# Tuning a minibinder against a Legionella conjugative transfer protein

The target is a type-F conjugative transfer system protein from Legionella, or possibly one domain of it: MKRLFGAVISMSLCCTCSAKSLGVLGHTFPVKEKSLLVLISERVQMMQKDGQWEDLERRWKDKVSSRVLRPSPLNLMRAKQNETHYYLPEAIAYKDILNDKGEVIVSKGTRVNALSQLPSYSPVWLFINFDDPAQQRFAQRIIQKHPEVDVILTGGNVAEAEQQTNQPIYFDQEARITAKLKINHVPALVTRINDSLKIEELVIGENGHAL

The starting design is a 74-residue, three-helix minibinder: MKKKKKEKKKKLKEYYEKLKSLFRFLAQLKGRPVPDEYLEIFDDIVEQAARSSGGKPSKKSLNSAFLLFYLEVV

The binder starts with helix 1 against a largely nonpolar patch formed by the target's A91, A93, I97, V106 and V112. Helix 3 lies along the target's Y87, Y121, W125, Y170 and I177, with the charged D150 and R176 nearby. Helix 2 makes little contact.

Every structure and outcome here is a computer prediction, and none has been measured. Each step mutates the current lead and is compared with it.

## Step 1: L22N, E40D, Q48N and L71A

This combination ranks worse, so the starting design remains the current lead. In helix 3, L71 nestles among the target's Y87, W125, K180 and L181, with a backbone hydrogen bond to K180. Alanine reaches only I177, in a different pose. On helix 1, position 22 trades the target's Q117 for L118, while positions 40 and 48 make no lasting contact. Losing the leucine at 71 is the likeliest cost, though it isn't tested alone.

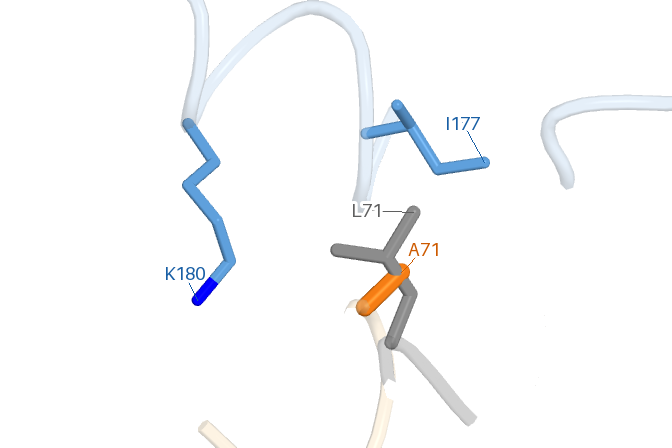
L71A by target I177 and K180, with the old binder overlaid on the new pose (old side chain gray, new orange, target residues blue). These views use one predicted model apiece and draw its polar contacts as dashes; the description keeps to bonds found in a majority of the models.

## Step 2: D36E and R51A

The ranking is essentially unchanged, and the pair is not kept. Neither helix 2 position holds onto the target before or after. The binder docks differently, which these contacts don't explain.

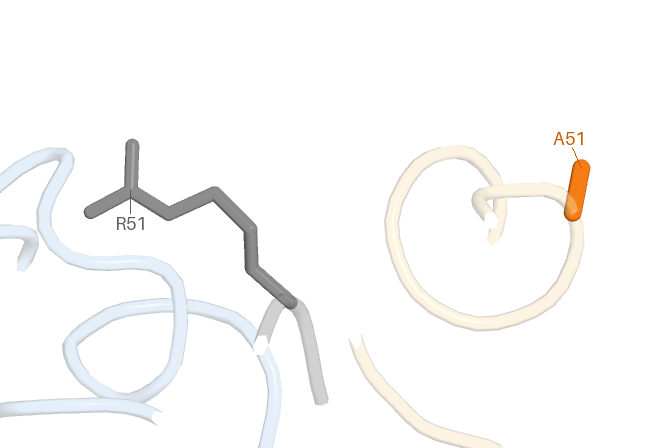
R51A, with the old binder overlaid on the new pose and no target residue near enough to draw.

## Step 3: Y70M and E72Q

These helix 3 mutations perform on a par with the lead, which stays. Methionine rests on the target's A114, as tyrosine does. Glutamine gives up the salt bridge to the target's R176 but still touches it, adding M11 and I177 in a new pose. That charge pair seems dispensable, or its loss is offset.

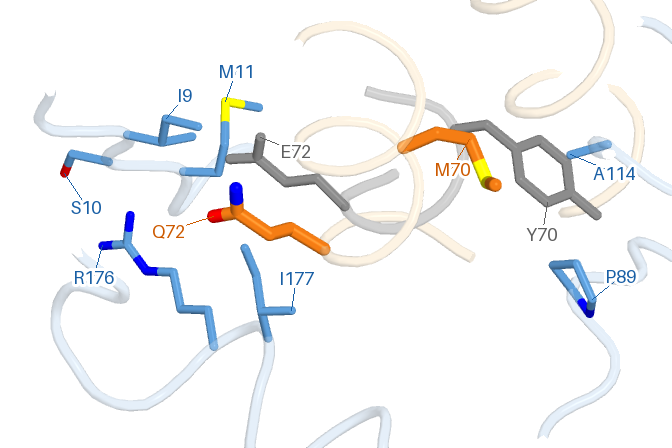
E72Q and Y70M, with target residues including M11, A114, R176 and I177.

## Step 4: N63K and Y70R

The modelled interface deteriorates sharply, and the variant is dropped. In the lead, N63 lies against the target's Y121 and Y70 against A114. The variant has no reliable pose, so its contacts can't be read. Both new helix 3 side chains are positively charged, and burying either against uncharged surface could be costly.

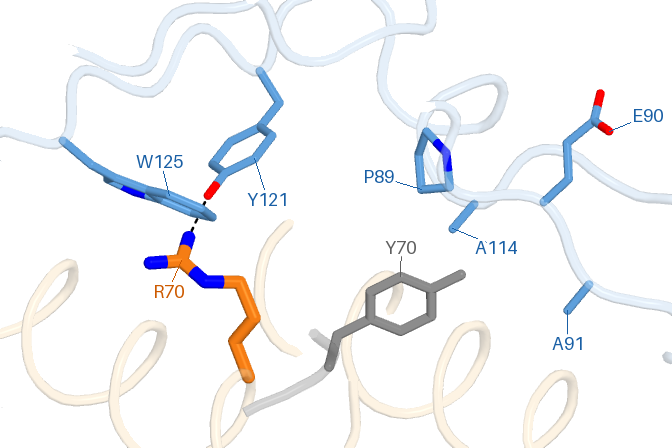
Y70R, with target residues including P89, E90, A91 and A114.

## Step 5: Y16V, F25R, D36F and Y70M

This set underperforms badly in silico and is discarded. The model cannot place it with confidence. Positions 16 and 36 have no stable contacts in the lead, and Y70M was tolerated in step 3. Suspicion therefore falls on F25R in helix 1, which puts a charge where an aromatic ring covers the target's V106 and V112.

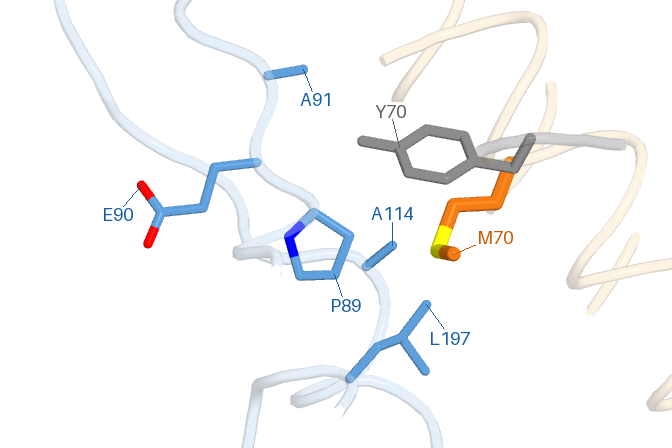
Y70M, with target residues including P89, A91 and A114.

## Step 6: L29H and I41V

The modelled interaction gets much weaker, so the lead stands. L29 in helix 1 sits on the target's A91, A93 and V112, and its backbone hydrogen-bonds to the backbone of Y94. Histidine keeps only A91, in a changed pose. Since position 41 stays clear of the target, the polar ring probably fits this greasy patch poorly.

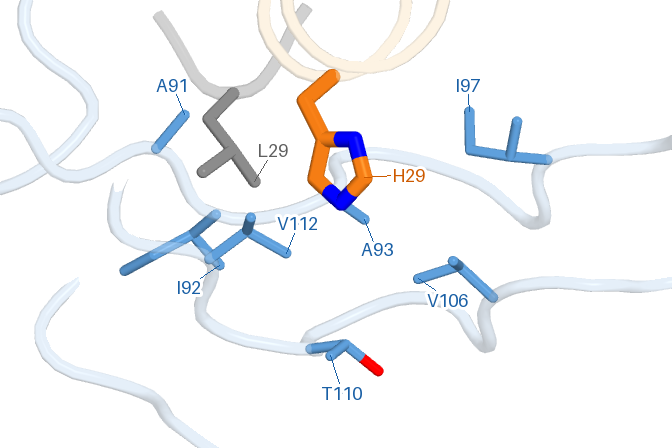
L29H, with target residues including A91, A93 and V112.

## Step 7: F25G and P35I

The pair ranks worse and is set aside. Without its ring, position 25 leaves the target's V106 and V112 and merely grazes I40 as the binder reorients. Loop position 35 has no persistent contact either way. Glycine also destabilizes helices, so the cost may come from both lost packing and a looser helix 1.

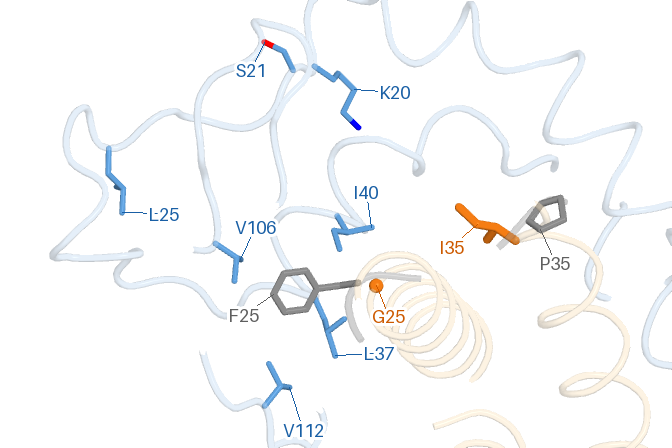
F25G and P35I, with target residues including I40, V106 and V112.

## Step 8: D36R, E47Q, L67Y and L68Q

This variant ranks far below the lead and goes no further. It yields no trustworthy pose. In the lead, helix 3's L67 meets the target's L115, Y121 and W125, while L68 meets W125, Y170 and I177. Tyrosine may crowd that space, and glutamine brings a polar group into it. The two helix 2 positions have no regular contacts to lose.

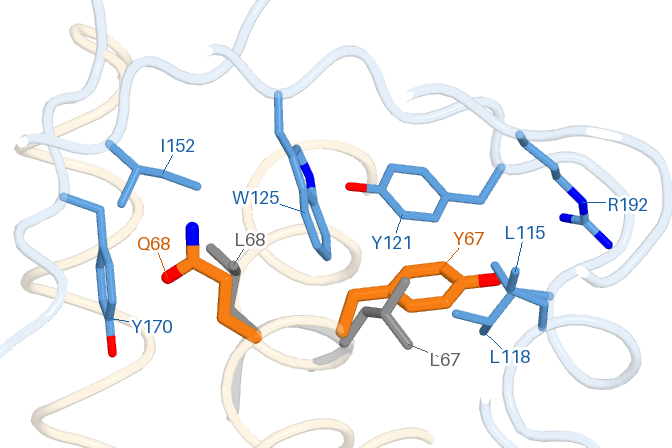
L67Y and L68Q overlaid on the earlier design's pose, with target residues including L115, Y121, W125 and Y170.

## Step 9: E14Q, Q48R, S64N and L68P

The modelled interface deteriorates greatly, and the lead is unchanged. Asparagine at 64 preserves serine's hydrogen bonds to the target's Y121 and D150. In the altered pose, Q14 stays away and R48 only brushes the target's W60 and Y170. Proline at 68 loses the target's W125 and Y170 and hardly reaches I177. As a helix breaker within helix 3, it is the most plausible cause.

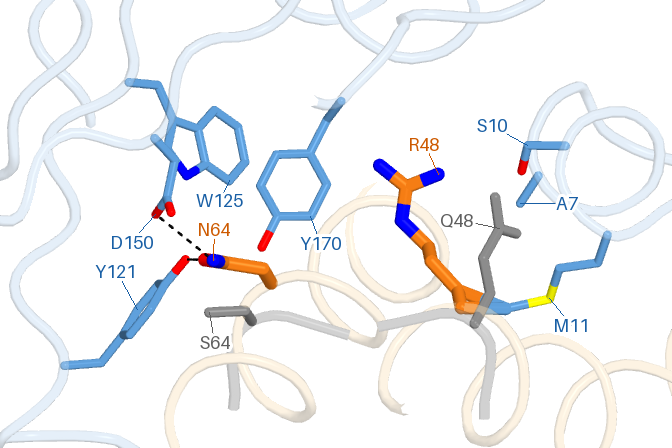
Q48R and S64N, with target residues including Y121, D150 and Y170.

## Step 10: I45L, E47R, P57M and L71M

The result is a tie, and nothing is carried forward. Methionine at 71 retains the leucine's contacts and adds the target's I177, suggesting that another long nonpolar side chain fits here. In a different pose, L45, R47 and M57 newly reach the target's Y170, K63 and W53, respectively. More contact does not guarantee a better ranking.

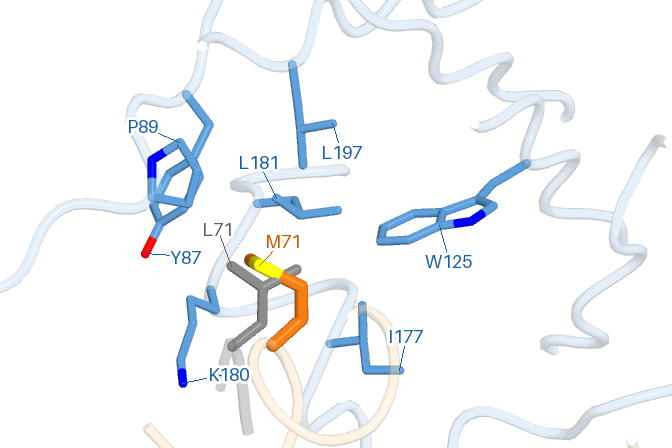
L71M, with target residues including Y87, W125, I177, K180 and L181.

## Step 11: K13Q, S21I, S64T and Y70F

This combination outperforms the starting design in silico and becomes the current lead. Threonine at 64 keeps the hydrogen bonds to the target's Y121 and D150, and now also packs against D150 and Y170, plausibly through its extra methyl group. F70 extends from the target's A114 to P89 and E90.

The pose shifts, engaging more of helix 1. Previously free positions 13 and 21 now touch the target, Q13 at W53 and I21 at I40 and R43. The binder's Y16 reaches the target's W53 and L56, and its K9 forms a salt bridge with E57. No single mutation can take the credit.

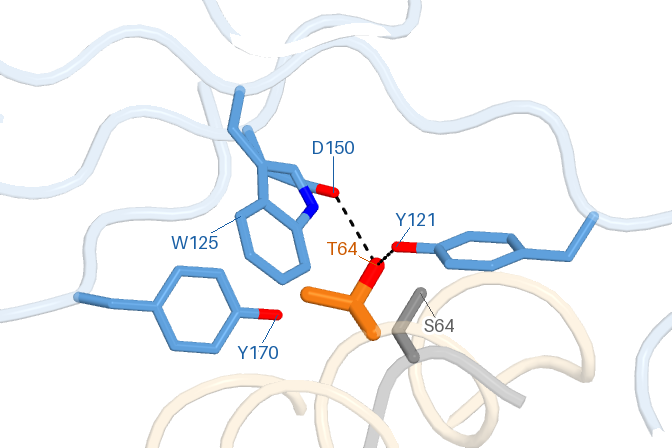
S64T, with target Y121, W125, D150 and Y170.

## Step 12: Q28F and K30Q

The modelled interaction gets stronger, and this variant takes over as the lead. On helix 1, Q28 only skims the target's Y94 and I97, whereas phenylalanine lies against I40, R43 and I97. Q30 keeps the contact with the target's A91 and adds a hydrogen bond to the backbone of I92. The broad ring and the neutral amide may both help.

As the pose adjusts, the binder's L22, F23 and P33 gain the target's F29, W60 and V44, respectively. The K9 salt bridge disappears, as do the contacts of Q13 and Y16 with W53.

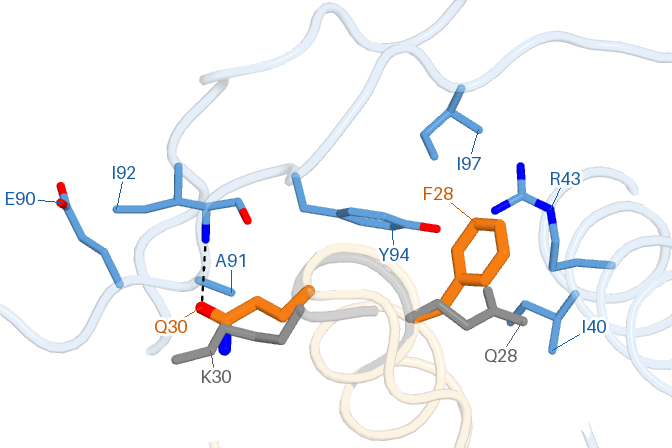
Q28F and K30Q, with the old binder overlaid on the new pose and target residues including I40, R43, I92 and I97.

## Step 13: Q30A and F70G

This pair ranks far worse, leaving the lead in place. Alanine cannot make the side-chain hydrogen bond to the target's I92 and scarcely touches it. Glycine at 70 abandons the target's P89, E90 and A114. The binder shifts, also losing contacts at L22, P33 and P35. Either truncation could be responsible.

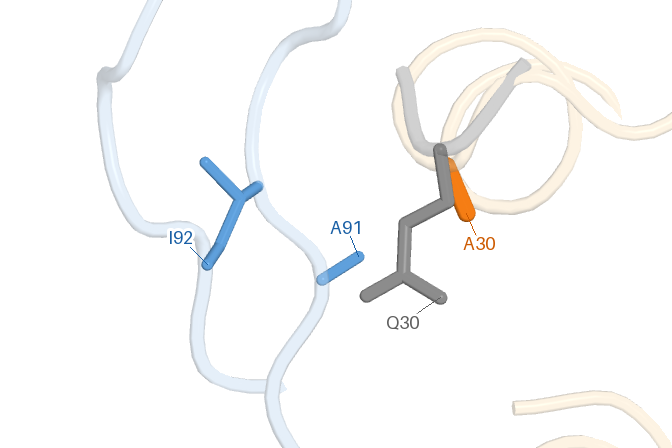
Q30A by target A91 and I92, with the old binder overlaid on the new pose.

## Step 14: P33F and F70Y

The modelled interface holds level, and the lead is retained. In the loop, F33 keeps the target's V44 and M47 while exchanging L56 for R43. Y70 still covers the target's P89 and A114, and adds hydrogen bonds to the backbone of E90 and A91. Gains elsewhere come with losses at the binder's L22, F28 and P35. Either aromatic ring seems acceptable at 70.

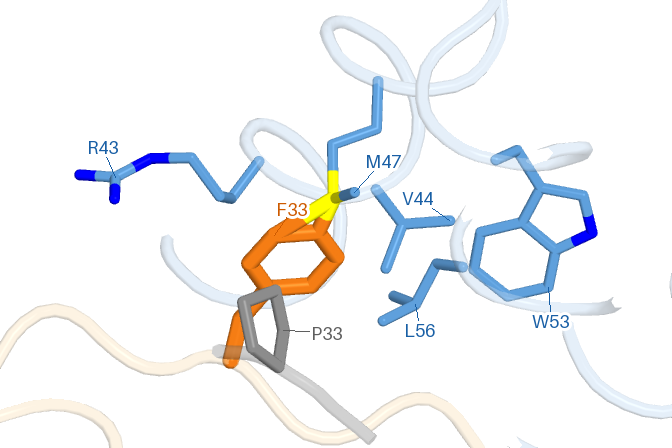
P33F, with target R43, V44, M47, W53 and L56.

## Step 15: P33D, Q48N, K59T and L71N

The variant underperforms by a wide margin in silico and is not adopted. Aspartate at 33 leaves the target's nonpolar V44, M47 and L56. Asparagine at 71 keeps the backbone hydrogen bond to the target's K180 and the contact with L181, but loses Y87 and W125. Position 48 loses only glancing contacts, and 59 has none. The pose shifts, and polar groups at the two hydrophobic sites probably explain the drop.

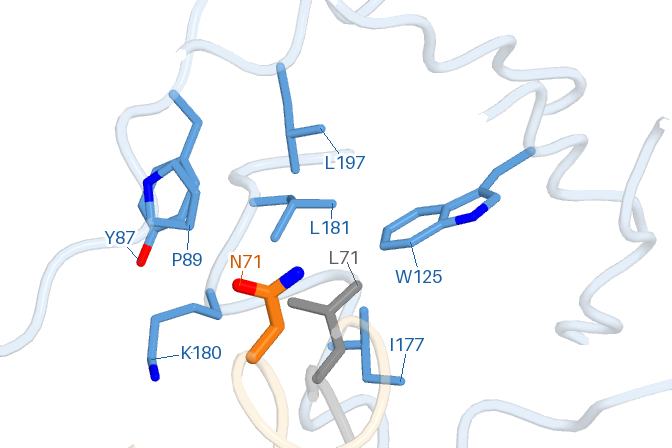
L71N, with target residues including Y87, W125, K180 and L181.

## The final design

The best design comes from step 12 and carries K13Q, S21I, Q28F, K30Q, S64T and Y70F. It ranks better than the start, and its interface is predicted with confidence.

Its sequence is: MKKKKKEKKKKLQEYYEKLKILFRFLAFLQGRPVPDEYLEIFDDIVEQAARSSGGKPSKKSLNTAFLLFFLEVV

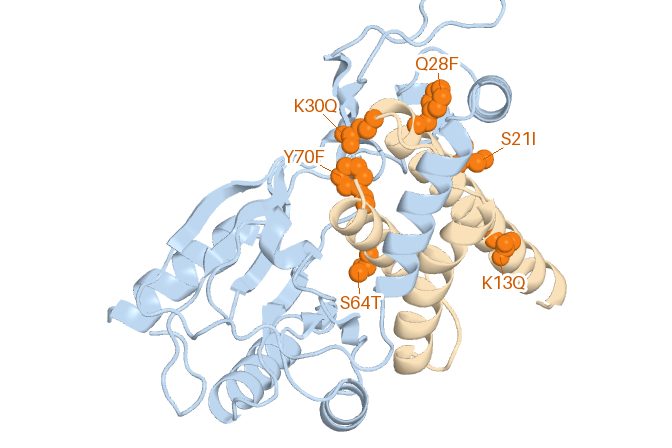
The whole final complex, with the target pale blue, the binder pale orange and side chains that differ from the start as orange spheres.

## What this target wants from a binder

On helix 3, the predictions favor leucines at 67 and 68 and leucine or methionine at 71, gathered around the target's W125. Position 70 suits an aromatic ring or methionine over the target's A114. Position 64 suits a small polar residue that hydrogen-bonds to the target's Y121 and D150, with threonine adding packing.

On helix 1, they favor phenylalanine at 25 and leucine at 29 for nonpolar contact. The top-ranked design adds phenylalanine at 28 and glutamine at 30, which reaches the target's backbone. Loop position 33 suits proline or phenylalanine against the target's V44 and M47.

The predictions disfavor charged, polar or very small residues at the hydrophobic positions, and proline or glycine within the contacting helices. Because every step changes several residues, these preferences remain inferences from combinations.